# Mutating a minibinder against a DUF302 domain-containing protein

The target is a DUF302 domain-containing protein.

Target sequence: MSYYFTKTIEANFEDAIEKVTQALKSEGFGVLTEIDVKETLKKKLDVDFKKYKILGACNPPYAYKALQAEDKIGTMLPCNVIVIEQEENKIEVAAVDPVASMQAIKNESLSPIAGEIQAKLRKVIDSL

Starting binder: GSMTLEEALEEFSDRMDELADEALEFGEEQGNEELGAQLVASVVIVEAQARQWYENNGDDDDADRLEANAEIARESLDDMKAELQ

All structures and mutation effects here come from computation, with none measured in an experiment.

## Round 1: tyrosine in place of Asn56, lysine in place of Asn69

Binder Asn56 grazes target Lys44, while binder Asn69 hydrogen-bonds to target Thr33 and the Glu34 backbone. The pair is expected to reduce affinity sharply, so the starting design remains the incumbent, the best so far. No reliable pose emerges, possibly because lysine cannot reproduce the short amide's hydrogen bonds.

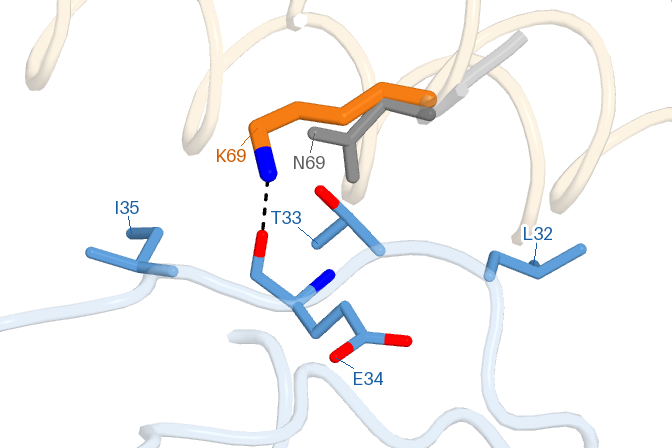
Lysine (orange) in place of Asn69 (gray), with target Leu32, Thr33, Glu34 and Ile35 (blue). Throughout, dashed lines are the polar contacts of just the one model drawn; some don't hold up in repeat predictions, and the text doesn't count them.

## Round 2: isoleucine in place of Glu55, phenylalanine in place of Asn57

Binder Glu55 has no lasting target contact, and Asn57 rests on target Thr40. The variant is comparable by the score and is not kept. Phenylalanine meets the same threonine and binder Gln49 gains contact with target Thr33, apparently to little benefit.

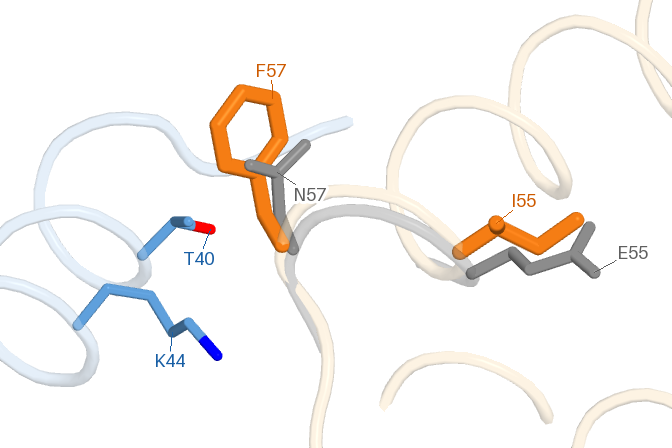
Phenylalanine in place of Asn57 and isoleucine in place of Glu55, with target Thr40 and Lys44.

## Round 3: glutamate in place of Ala37, isoleucine in place of Ala50

In the binder's second helix, Ala37 lies against target Tyr64 and Ala50 hardly reaches target Thr33. The variant is superior by the score and becomes the incumbent.

Glu37 adds a hydrogen bond to the tyrosine, Ile50 contacts target Thr33 and Ile35, and binder Ala73 gains a backbone-to-backbone hydrogen bond with target Leu32. The added bonds, the fuller packing or both could be responsible.

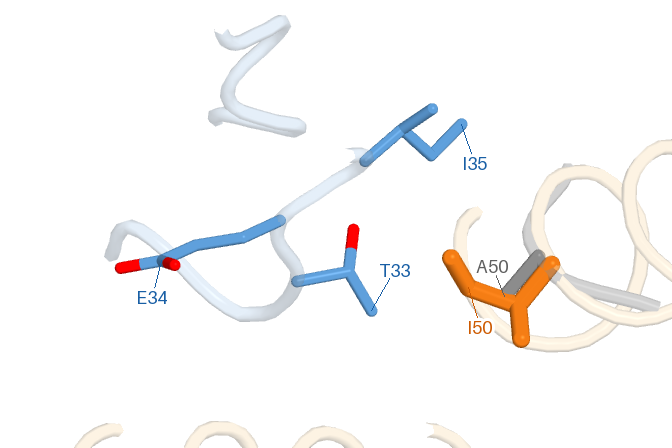
Isoleucine in place of Ala50, with target Thr33, Glu34 and Ile35.

## Round 4: tyrosine in place of Ile45, glutamate in place of Arg65

Binder Ile45 nestles against target Leu67, Leu77 and Pro78; binder Arg65 forms a salt bridge with target Glu39, close to target Lys43. The variant is far less likely to bind, by the model, and has no dependable pose. Tyrosine may crowd the hydrophobic patch, and glutamate may repel target Glu39.

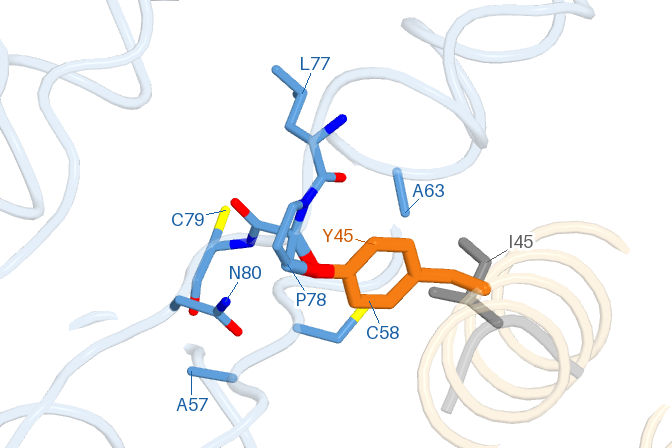
Tyrosine in place of Ile45, with target Cys58, Leu77 and Pro78.

## Round 5: tryptophan in place of Gln38, tyrosine in place of Val43, glutamate in place of Asp61

Binder Gln38 covers target Pro60, Pro61 and Tyr64. Binder Val43 and Asp61 only brush target Leu32 and Lys43, respectively. The result is markedly inferior by the score. The binder cannot be placed with confidence; the two large rings may not fit, though neither is tested alone.

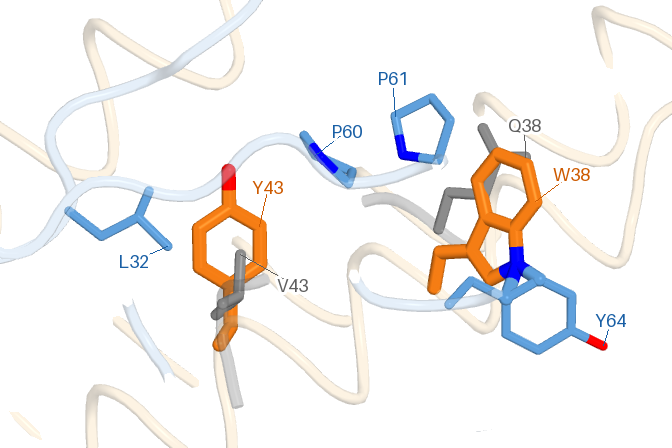
Tryptophan in place of Gln38 and tyrosine in place of Val43, with target Leu32, Pro60, Pro61 and Tyr64.

## Round 6: tryptophan in place of Tyr54

Binder Tyr54 makes no consistent target contact. The mutation is expected to reduce affinity. Trp54 skims target Thr40, while binder Trp53 loses its hydrogen bond to that residue and Asn57 its packing there. Binder Asn69 also stops packing against target Thr33. The larger ring may unsettle its neighbors in this background.

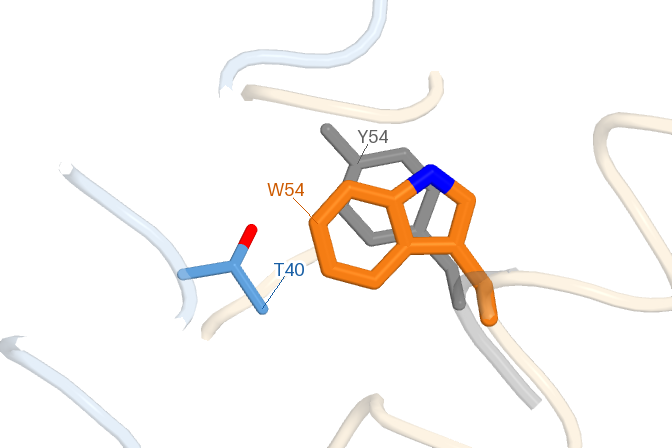
Tryptophan in place of Tyr54, with target Thr40.

## Round 7: alanine in place of Glu34, leucine in place of Glu83

Binder Glu34 leans on target Tyr64, and Glu83 just reaches target Lys25. By the model, this variant is less likely to bind. Ala34 loses the tyrosine, and the new packing of Leu83 against the lysine seemingly fails to compensate.

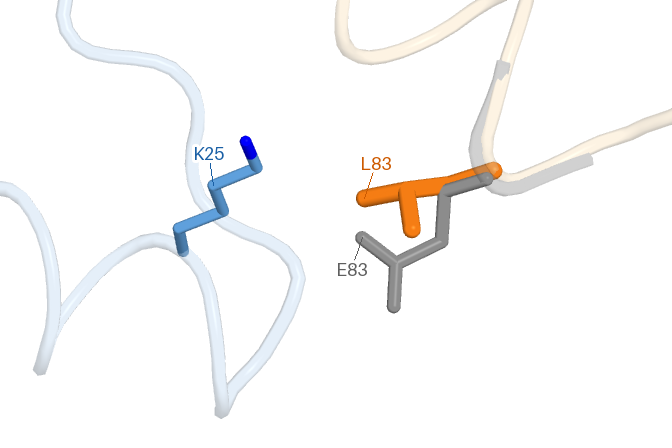
Leucine in place of Glu83, with target Lys25.

## Round 8: glutamate in place of Ala41

Binder Ala41 sits against target Tyr64. Its replacement is inferior by the score. Glu41 keeps that contact and reaches target Leu67, which binder Ile45 no longer touches. A charged group intruding on hydrophobic packing is probably a poor trade.

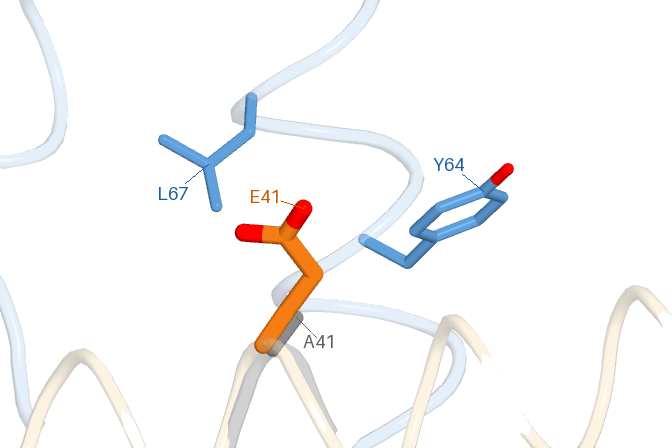
Glutamate in place of Ala41, with target Tyr64 and Leu67.

## Round 9: tryptophan in place of Gln49, valine in place of Ser76

Binder Gln49 hydrogen-bonds to target Thr33 and Asn80 and touches target Ile35 and Pro78; binder Ser76 meets target Leu32. These mutations are expected to reduce affinity greatly. No trustworthy pose is found, perhaps because a bulky indole cannot take over the glutamine's polar role.

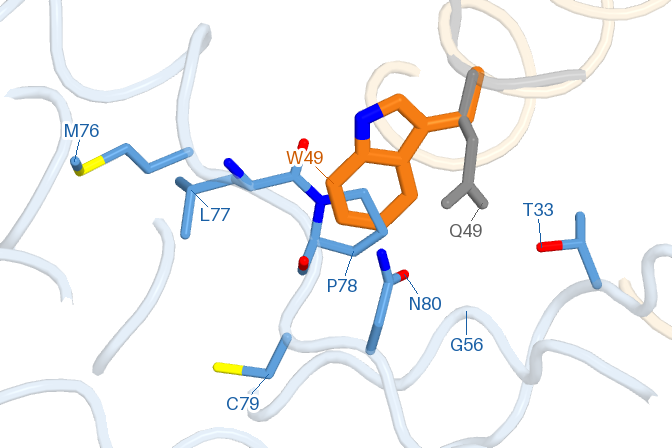
Tryptophan in place of Gln49, overlaid on the earlier design's pose, with target Thr33, Pro78 and Asn80.

## Round 10: tyrosine in place of Leu39, histidine in place of Asp59

Binder Leu39 touches target Pro60, and Asp59, in a binder loop, forms a salt bridge with target Lys43. The model rates the variant less likely to bind. Both new residues keep their partners, but the salt bridge gives way to simple packing, a plausible cause of the decline.

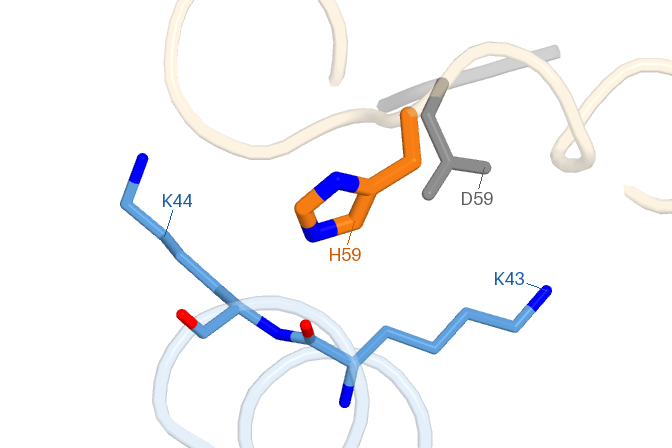
Histidine in place of Asp59, with target Lys43 and Lys44.

## Round 11: isoleucine in place of Glu37, glycine in place of Ala73

Binder Glu37 hydrogen-bonds to target Tyr64, and Ala73 both packs and pairs backbones with target Leu32. By the score, the variant is inferior. Ile37 touches the tyrosine without a hydrogen bond, and Gly73 retains only the backbone bond. Either loss could matter, as could glycine's tendency to weaken helices.

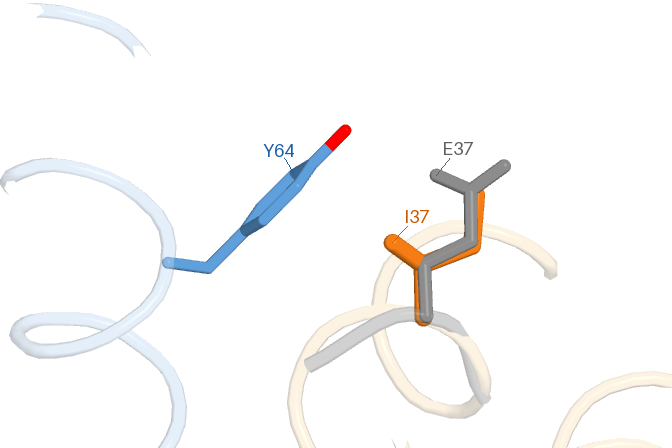
Isoleucine in place of Glu37, with target Tyr64.

## Round 12: lysine in place of Ile50, serine in place of Asp79

Binder Ile50 lies on target Thr33 and Ile35, and binder Asp79 pairs its charge with target Lys25. Binding becomes much less likely, by the model, and the pose is uncertain. Burying a lysine against the target strand and removing a salt bridge could both be costly.

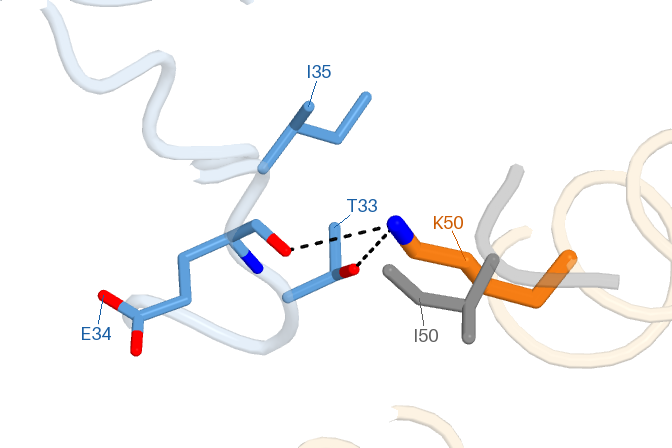
Lysine in place of Ile50, with target Thr33, Glu34 and Ile35.

## Round 13: alanine in place of Val46, tryptophan in place of Tyr54, methionine in place of Lys81

Binder Val46 contacts target Leu32, Thr33 and Pro78; binder Tyr54 and Lys81 have no regular target partners. The combination is expected to enhance affinity and is carried forward.

Ala46 retains only target Leu32, Trp54 grazes target Thr40, and Met81 stays off the interface. The contact losses of round 6 recur, but target Lys44 now gains salt bridges with binder Asp59 and Asp62 and a backbone hydrogen bond with binder Asn57. Since Trp54 alone was unfavorable, the gain seems to need one or both companions. Perhaps the smaller Ala46 lets the helix settle differently.

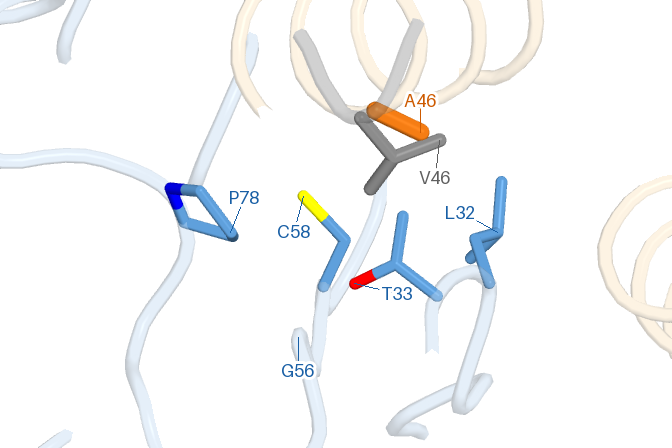
Alanine in place of Val46, with target Leu32, Thr33 and Pro78.

## Round 14: tyrosine in place of Phe12

Phe12, in the binder's first helix, has no persistent target contact. The variant is more likely to bind, by the model, and takes over as incumbent. Tyr12 also stays clear of the target, although binder Trp54 now meets target Ile35. Direct contacts at position 12 do not explain the gain.

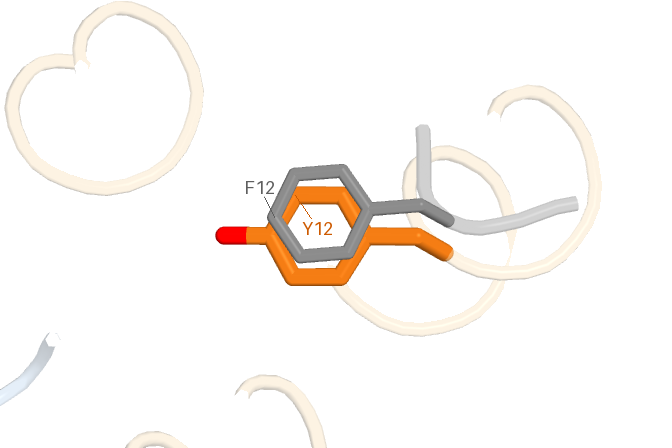
Tyrosine in place of Phe12, with no target residue near enough to show.

## Round 15: glutamine in place of Ser42, histidine in place of Ile45, glutamate in place of Ile50

Binder Ser42 touches target Cys58, Ile50 touches target Thr33, and Ile45 rests on target Leu67, Leu77 and Pro78. The variant is far inferior by the score and yields no convincing pose. Polar replacements for two interface isoleucines probably sacrifice hydrophobic packing, and glutamine may be too long.

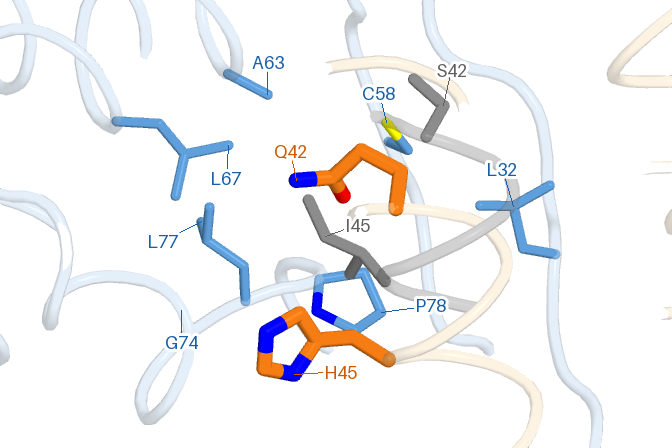
Glutamine in place of Ser42 and histidine in place of Ile45, with target Cys58, Leu67, Leu77 and Pro78.

## Round 16: leucine in place of Ile45, valine in place of Ile50

Binder Ile45 again starts on target Leu67, Leu77 and Pro78, and binder Ile50 on target Thr33. The pair is expected to enhance affinity and joins the incumbent.

Leu45 keeps both leucines and exchanges the proline for target Cys58. Val50 holds the threonine, and binder Asn57 regains target Thr40. These conservative mutations likely refine the fit while keeping it nonpolar.

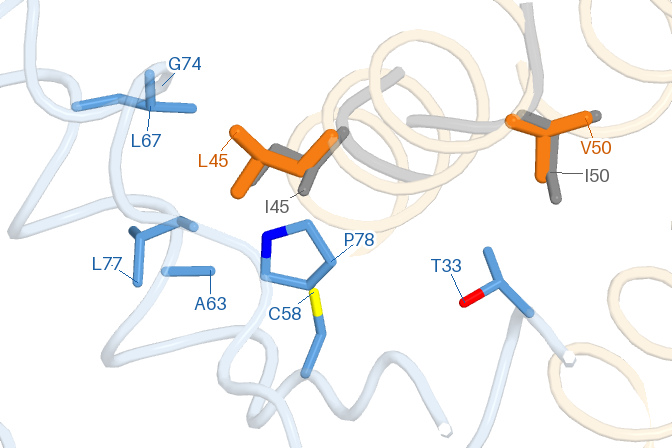
Leucine in place of Ile45 and valine in place of Ile50, with target Thr33, Cys58, Leu67 and Leu77.

## Round 17: leucine in place of Val43, phenylalanine in place of Leu45, isoleucine in place of Trp54

Binder Val43 brushes target Leu32, Trp54 rests on target Ile35, and Leu45 contacts target Cys58, Leu67 and Leu77. By the model, the variant is far less likely to bind.

Leu43 remains marginal, while Phe45 additionally reaches target Ala63, Gly74 and Pro78. Ile54 leaves the interface, and binder Trp53 and Asn57 lose target Thr40, though other contacts appear, including a salt bridge to target Lys44. The ring may overfill its site, or the lost packing may outweigh the gains.

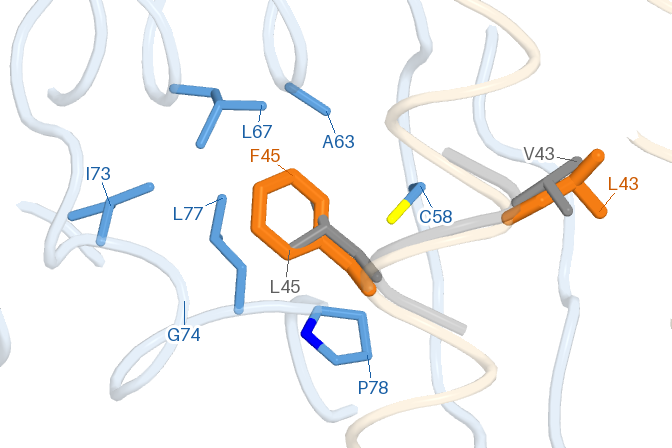
Phenylalanine in place of Leu45 and leucine in place of Val43, with target Cys58, Ala63, Leu67, Leu77 and Pro78.

## Round 18: asparagine in place of Ser76, aspartate in place of Glu83

Binder Ser76 hydrogen-bonds to the backbone of target Val31, and Glu83 scarcely meets target Lys25. The variant is inferior by the score. Asn76 keeps the bond and adds packing, Asp83 forms a salt bridge with the lysine, and binder Ala73 regains target Leu32. These contacts leave the decline unexplained.

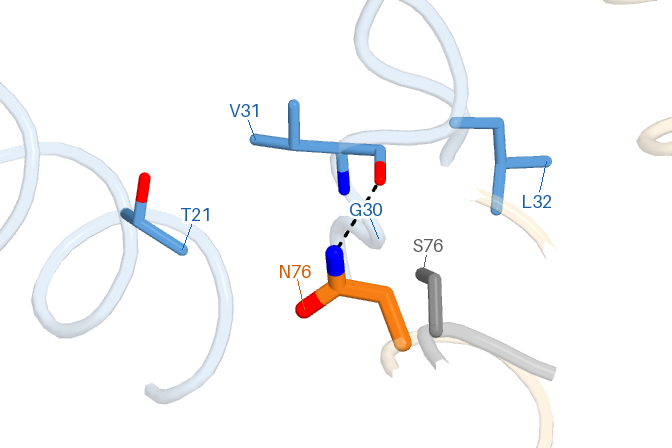
Asparagine in place of Ser76, with target Gly30, Val31 and Leu32.

## The final design

The best design is the incumbent from round 16, far superior to the start by the score. It carries Tyr12, Glu37, Leu45, Ala46, Val50, Trp54 and Met81, and its interface is confidently predicted.

Final binder: GSMTLEEALEEYSDRMDELADEALEFGEEQGNEELGEQLVASVVLAEAQVRQWWENNGDDDDADRLEANAEIARESLDDMMAELQ

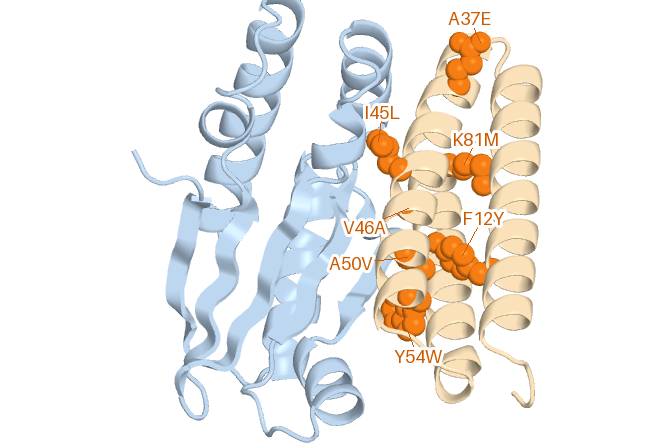
The final complex, with the target pale blue, the binder pale orange and side chains that differ from the start as orange spheres.

## What this target wants from a binder

Along the binder's second helix, the predictions favor aliphatic side chains of modest size: leucine at 45 against target Cys58, Leu67 and Leu77, alanine at 46 against target Leu32, and valine at 50 against target Thr33. Binder Trp53 and Trp54 cover target Ile35, although Trp54 is favored only in combination. Binder Glu34, Glu37, Gln38 and a small Ala41 surround target Tyr64, with Glu37 supplying a hydrogen bond.

The favored designs also preserve polar anchors. Binder Gln49 bonds to target Thr33 and Asn80, while binder Asn69 and Ser76 bond to the target strand's backbone. Salt bridges link binder Asp59 and Asp62 to target Lys43, binder Arg65 to target Glu39, and binder Asp79 to target Lys25.

The predictions disfavor glutamate at binder position 41. With less certainty, since these mutations came in groups, they also disfavor rings at 38, 45 and 49, charges at 50, and removal of the polar anchors. Extra contacts alone are an unreliable guide to predicted affinity.